The target is a ParB/Sulfiredoxin domain-containing protein from Eubacteriales.

Target sequence: MFTLTSTLQYAEAGRIEEWVHLFLNDEGNNVPFSEGLKLEKRYYFGPLKFKLDMFARCCGPEPNNKYVVDGEGFEKHVSELQKRIKDGWDMPPLIVNYFNGTFELNDGNHRYEALKRSGIDEYFFIVWTTDKPDAINFSKEFCQM

Starting minibinder sequence: MIRIPKSDNDEDVFFVLNELQWQSEQGGSISNDELDDYLDELVGNVKSPKVKAFIRRFIARLK

Predicted starting complex, target first:
């Protein structure tokens, strides 16, 4: 149900925001993020393909991460996702915030690491912004082709 | 234990709230005193009144 293929179909129909909420409340299991997104109008873009090196994990066991988490749990989860990727998982896009010229990886920190460890250097992301200047700037920098 | 970084982006709080919910669901106990400490720190780190109100409602649900 929650696949890159289905995400692209939602985006083509102009329903990417709906897909985000359905995903976060189901397979994504990130209810606080879904609720927080509904607090005000957000602008959504994508799925768009980006080089992974454009982003960084914000969480992990490394002590200099923004959010430091348990190492055993992190490693186990990443390893499970790597196996799914190697088995041909039609993986849904990751979700990033564009804020004041920078990106924050909100959902998919484990999937991001699994992609990198699997030797994959680009993937699909949904990008969201809160204010209109960020939406305009993001569009100008990354959506003009 | 969750470290709460300083941030100019109020939406960064959503990650912390998800981690608190996860810890609550693991059968571990976050005491009401600990939740109040998280509430104070989170509210102090955000600018938007809507986000402040959301944090208060969310923390109350965990109690």
């Amino acid at each position: 149900m929650f696949t890159l293929t289905s995400t692209l179909q939602y985006a083509e129909a102009g329903r990417i925001e709906e897909w985000v909420h359905l995903f976060l409340n189901d397979e994504g299991n990130n209810v606080p993020f879904s609720e927080g997104l509904k607090l005000e109008k957000r602008y959504y873009f994508g799925p768009l393909k980006f080089k992974l090196d454009m982003f960084a994990r914000c969480c992990g066991p490394e002590p200099n991460n923004k959010y430091v988490v348990d190492g055993e749990g992190f490693e186990k989860h990443v390893s499970e996702l790597q196996k799914r990727i190697k088995d041909g998982w039609d993986m849904p896009p990751l979700i990033v915030n564009y804020f004041n010229g920078t990106f924050e990886l909100n959902d998919g920190n484990h999937r991001y690491e699994a992609l990198k460890r699997s030797g994959i250097d680009e993937y699909f992301f949904i990008v969201w912004t809160t204010d209109k200047p960020d939406a305009i700037n993001f569009s100008k920098e990354f959506c003009q082709m | 234990m969750i470290r709460i970084p300083k941030s100019d982006n109020d939406e960064d709080v959503f990650f912390v709230l998800n981690e608190l919910q996860w810890q609550s669901e693991q059968g571990g106990s976050i005491s009401n005193d600990e939740l109040d400490d998280y509430l104070d720190e989170l509210v102090g780190n955000v600018k938007s009144p809507k986000v402040k109100a959301f944090i208060r409602r969310f923390i109350a649900r965990l109690k």

All structures and outcomes described here are computed predictions, and none has been tested by experiment.

The first step combines D12A and N18L. The binder's Asp12 forms a salt bridge with the target's Lys66 and a backbone hydrogen bond to Tyr67, though it lies near the like-charged Glu104. Its Asn18 rests against the target's Asn30 and Pro32. With these substitutions, predicted binding goes down, and the starting design remains the incumbent, the best so far. The variant cannot be placed reliably. Losing the salt bridge or the polar amide could be responsible.

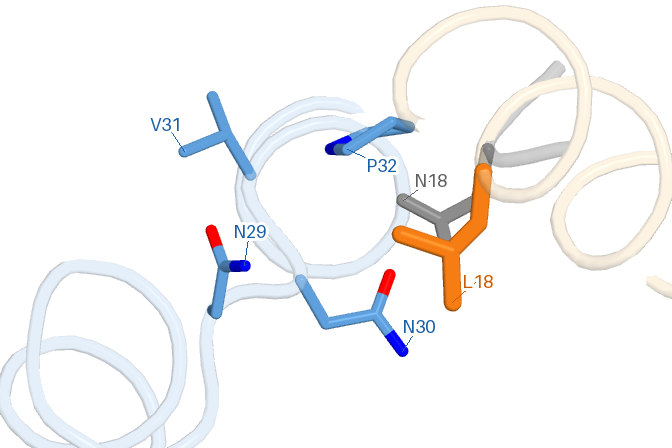
N18L beside the target's Asn30 and Pro32, with the old side chain gray, the new one orange and target residues blue. The close-ups each come from a single predicted structure, whose polar contacts are dashed; the discussion ignores those that don't recur across predictions.

The next step pairs F14R with Q21Y. The binder's Phe14 lies against the target's Phe33, Gly36 and Leu39, while its Gln21 touches Pro32. Should both substitutions be made, recognition is expected to deteriorate. No dependable complex emerges. A charge probably suits that nonpolar patch poorly, although the tyrosine may share the blame.

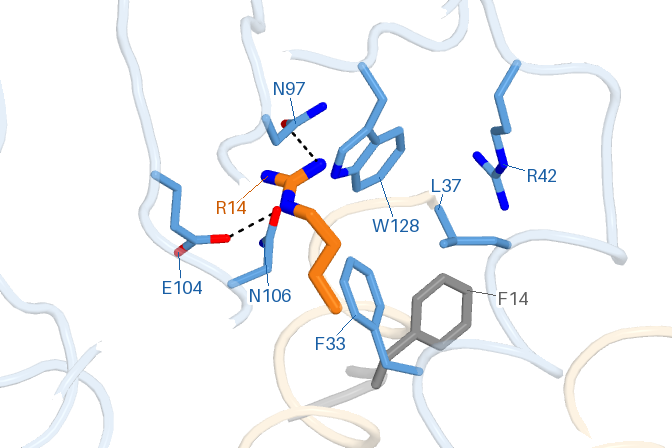
F14R near the target's Phe33, Leu37 and Arg42.

F14L alone puts a smaller hydrophobic side chain in place of that same binder ring. Predicted affinity is compromised, and the binding mode becomes uncertain. Greasiness alone appears insufficient at the target's Phe33, Gly36 and Leu39, which may need the breadth of a ring.

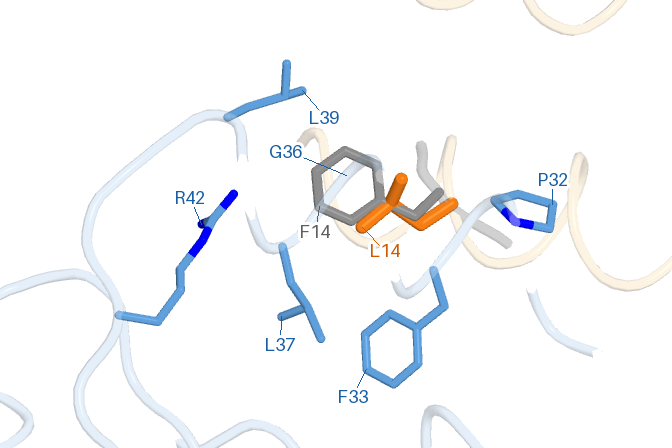
F14L with the target's Phe33, Gly36 and Leu39.

P5Q and L17H come together. The binder's loop residue Pro5 leans on the target's Lys66 and Tyr67, and its Leu17 grazes Pro32. Our model suggests that the pair hinders recognition. It offers no trustworthy arrangement, but a looser loop or a more polar position 17 could explain the loss.

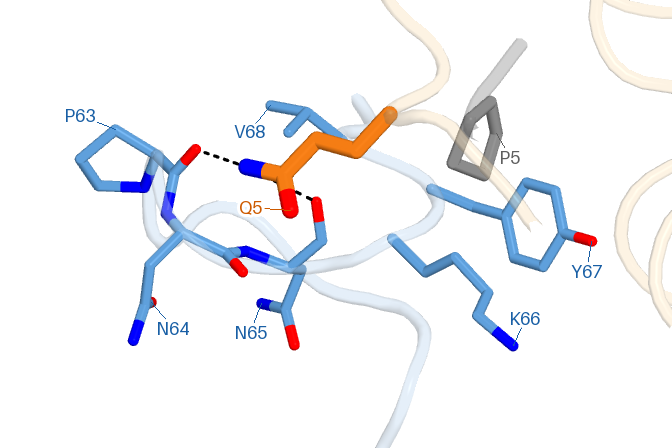
P5Q beside the target's Lys66 and Tyr67.

N9F with R61K alters two polar contacts. The binder's Asn9 hydrogen-bonds to the target's Asn97 and touches Phe99, while its Arg61 forms a salt bridge with Glu35. Computed binding falls, leaving the position on the target unresolved. Phenylalanine cannot replace the side-chain hydrogen bond, and lysine keeps the charge with less reach; either might matter.

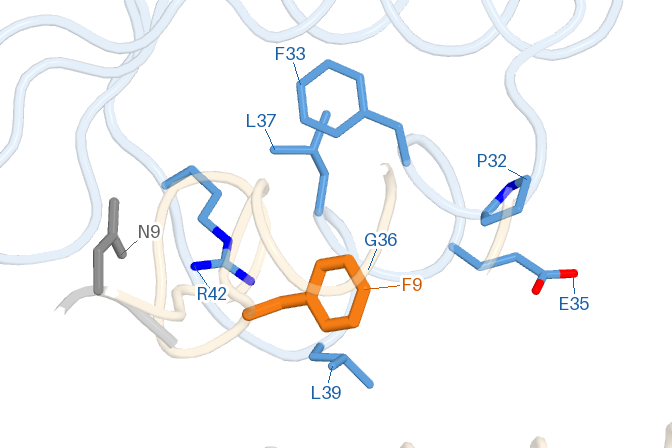
N9F, with the variant overlaid on the earlier design's pose, shown with the target's Phe33, Glu35 and Arg42.

F54K changes a ring in the binder's third helix that covers the target's Glu35, Gly36 and Leu39. Should it be made, recognition is predicted to suffer. No convincing complex forms in the model, which suggests that nonpolar coverage is worth more here than a possible charge pairing with Glu35.

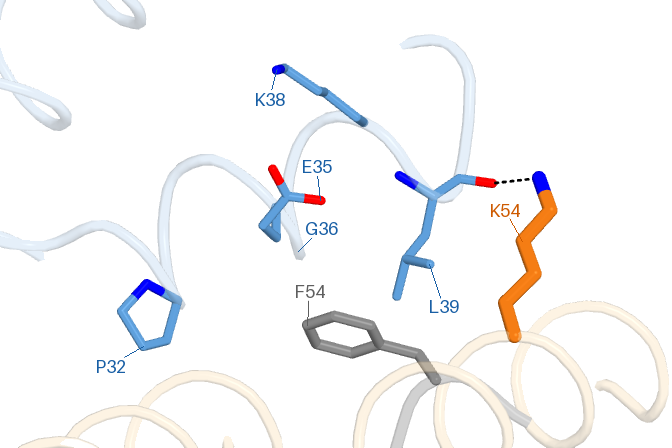
F54K facing the target's Glu35, Gly36 and Leu39.

N9P and N18Q revisit the binder's asparagines, one bonded to the target's Asn97 and the other lying against Asn30 and Pro32. The affinity forecast is poorer, and the docking is unreliable. Proline removes the amide at position 9, as phenylalanine did, but lengthening the side chain at 18 could also be costly.

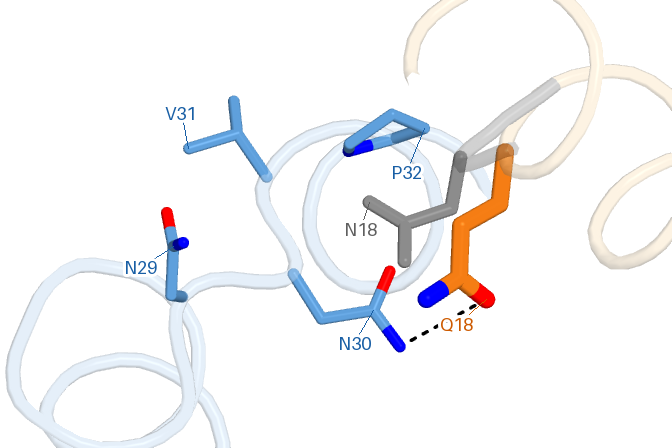
N18Q beside the target's Asn30 and Pro32.

S7A and V16A trim the binder's Ser7, which brushes the target's Lys66, and its Val16, which sits against Tyr67. The model indicates that they impair recognition. It gives no secure placement; reduced coverage of the tyrosine is one possible cause. The starting design is still the incumbent.

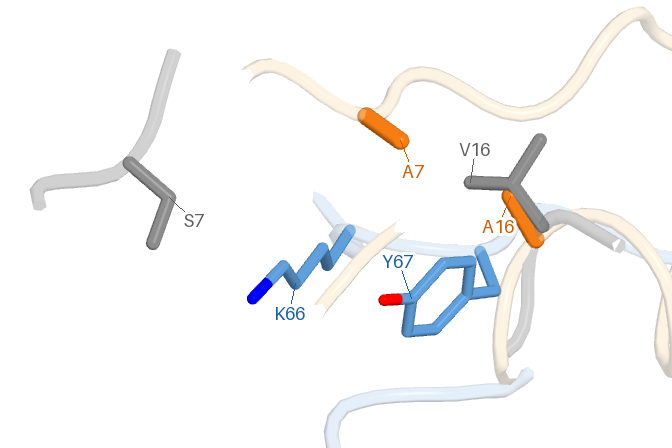
V16A and S7A with the target's Lys66 and Tyr67.

Q21R and Q26E both fall in the binder's first helix, where Gln21 touches the target's Pro32 and Gln26 has no lasting partner. Predicted binding goes up sharply, and this variant becomes the incumbent. Arg21 hydrogen-bonds to the target's Asn29, including its backbone, and lies along Val31, while Glu26 makes no persistent contact. Arginine's long reach and hydrogen-bond donors plausibly suit this target loop, though the substitutions are not tested separately.

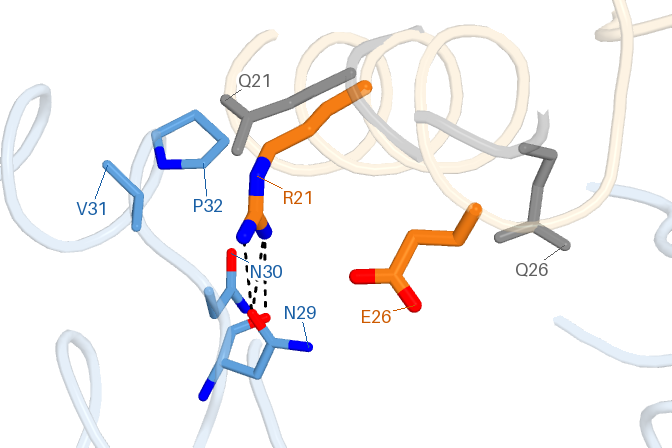
Q21R and Q26E with the target's Asn29, Val31 and Pro32.

On this new background, D8E accompanies a second try of F14L. The binder's Asp8 touches the target's Phe99, and its Phe14 spans Phe33, Gly36 and Leu39. Should both be made, modelled recognition declines, so neither is kept. Glu8 still meets Phe99, but Leu14 no longer reaches Leu39, and the binder's Phe54 loses a contact it has in the incumbent with the target's Pro32. As with F14L alone, leucine seems too small for the patch.

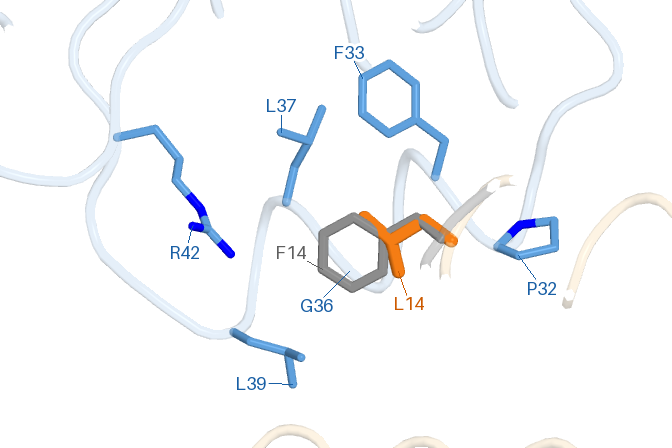
F14L with the target's Pro32, Phe33, Gly36 and Leu39.

F15H is paired with R21S. The binder's Phe15 nestles against the target's Cys58, Cys59 and Tyr67, and its Arg21 holds Asn29. Expected affinity is severely compromised, with no credible bound arrangement. Histidine makes a hydrophobic contact more polar, and serine is probably too short to reach Asn29; their shares of the loss are unknown.

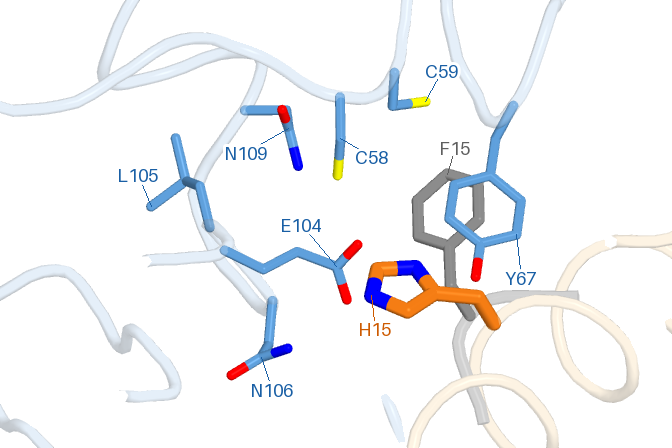
F15H among the target's Cys58, Cys59, Tyr67 and Asn106.

V16I and L17R alter binder neighbours that, in the incumbent, contact the target's Tyr67 and Pro32 respectively. Our model suggests that they greatly hinder recognition, and it cannot settle on a complex. A charge beside the proline ring may be unwelcome, or isoleucine may crowd the tyrosine.

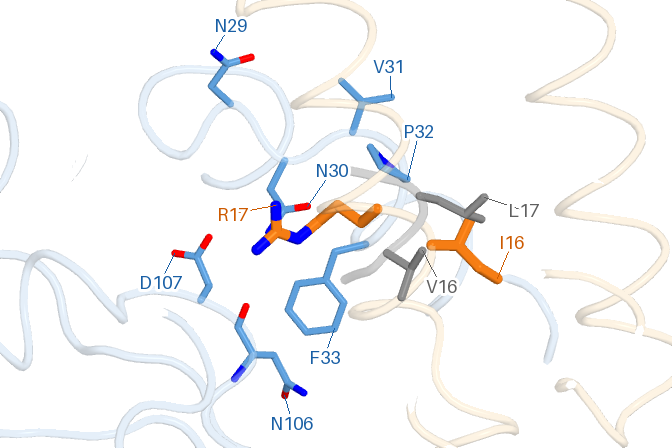
L17R and V16I, with the variant overlaid on the earlier design's pose, near the target's Asn30, Pro32 and Phe33.

F58Q replaces another ring in the binder's third helix, this one resting on the target's Pro32. Predicted binding drops steeply, and the binder's placement becomes doubtful. Aromatic faces stack well against proline, and glutamine likely gives up that fit, perhaps also loosening the binder's own core.

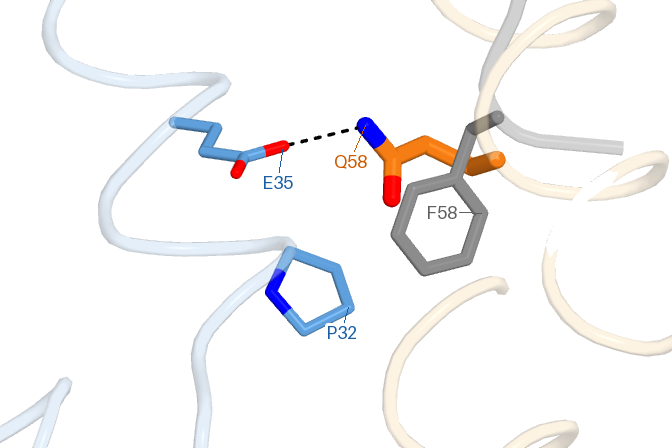
F58Q beside the target's Pro32 and Glu35.

R3D arrives with a repeat of N18L. In the incumbent, the binder's Arg3 hydrogen-bonds to the backbone of the target's Asn65, and its Asn18 touches Asn30 and Pro32. Should both be made, recognition is expected to deteriorate badly, and the incumbent stands. No reliable structure results. Aspartate cannot donate arginine's hydrogen bonds, while leucine at 18 again has a companion that obscures its own effect.

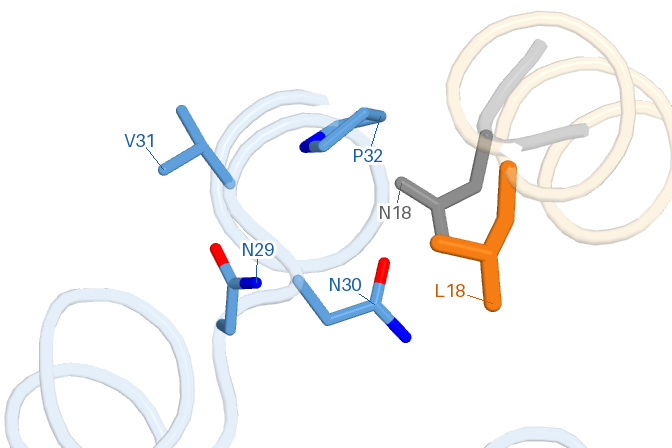
N18L with the target's Asn29, Asn30 and Pro32.

V16T and W22I change the binder's Val16, set against the target's Tyr67, and its Trp22, which has no consistent target contact. Predicted affinity is improved, and this variant takes over as the incumbent. Thr16 only skims Tyr67, Ile22 lightly touches the target's Asn29, and the binder's Asn18 gains a hydrogen bond to the Asn29 backbone. A small shift of the helix may allow that bond, but the contacts do not reveal which substitution helps.

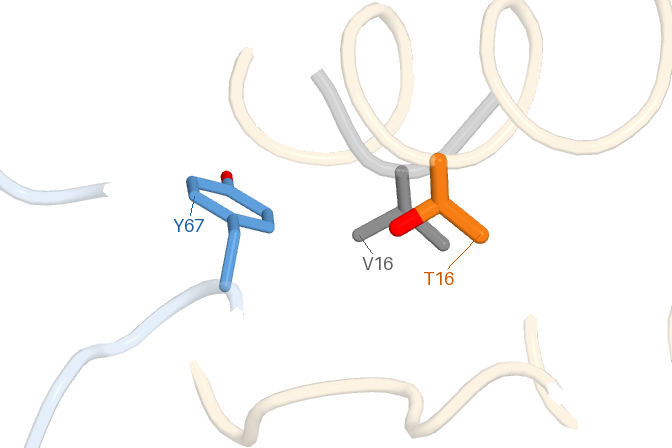
V16T beside the target's Tyr67.

E19L replaces a glutamate in the binder's first helix that has no stable partner on the target. The model suggests that it greatly enhances recognition, and it is carried forward. Leu19 settles against the target's Tyr67, while the binder's Phe15 regains a contact with Cys58 and adds one with Asn106. Exchanging a charge for a hydrocarbon probably extends the hydrophobic cover over the tyrosine and seats Phe15 more snugly.

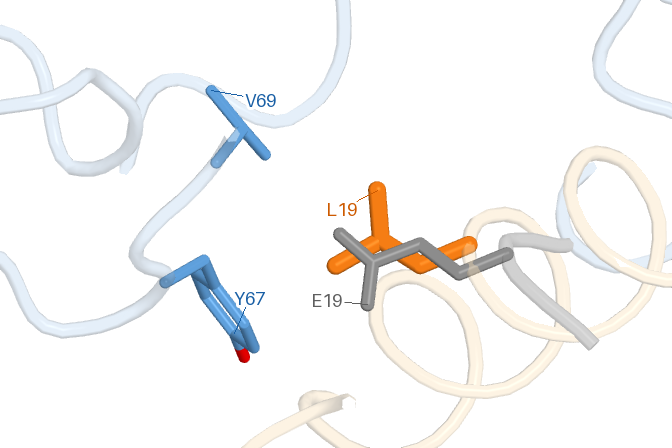
E19L with the target's Tyr67 and Val69.

The best design overall carries V16T, E19L, Q21R, W22I and Q26E. It has a confidently modelled interface and is predicted to bind far better than the starting design.

Final sequence: MIRIPKSDNDEDVFFTLNLLRIQSEEGGSISNDELDDYLDELVGNVKSPKVKAFIRRFIARLK

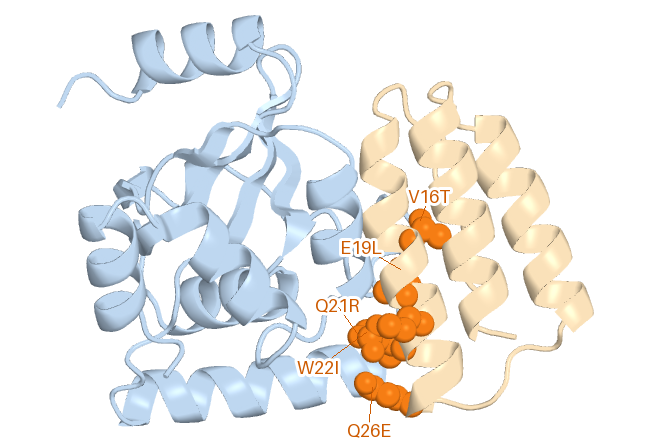
The final complex, with the target pale blue, the binder pale orange and side chains that differ from the start as orange spheres.

The predictions favor a binder that covers two nonpolar regions of this target. The helix bearing Pro32, Phe33, Gly36 and Leu39 calls for aromatic rings at binder positions 14, 54 and 58, with Leu17 alongside. The region around the target's Cys58, Cys59 and Tyr67 suits the binder's Phe15 and a leucine at 19, the clearest gain from a single substitution.

Around these patches, the models favor hydrogen-bonding side chains. In the final complex, the binder's Arg21, Asn18 and Glu26 all bond to the target's Asn29. The binder's Arg3 holds the target backbone at Pro63 and Asn65, its Asn9 bonds to Asn97, and its Glu11, Asp12 and Arg61 pair with the target's Arg42, Lys66 and Glu35 respectively. These are worth preserving, though none is tested alone. The best-supported things to avoid are a leucine at binder position 14, a lysine at 54 and a glutamine at 58, each of which gives up an aromatic ring and lowers predicted binding on its own.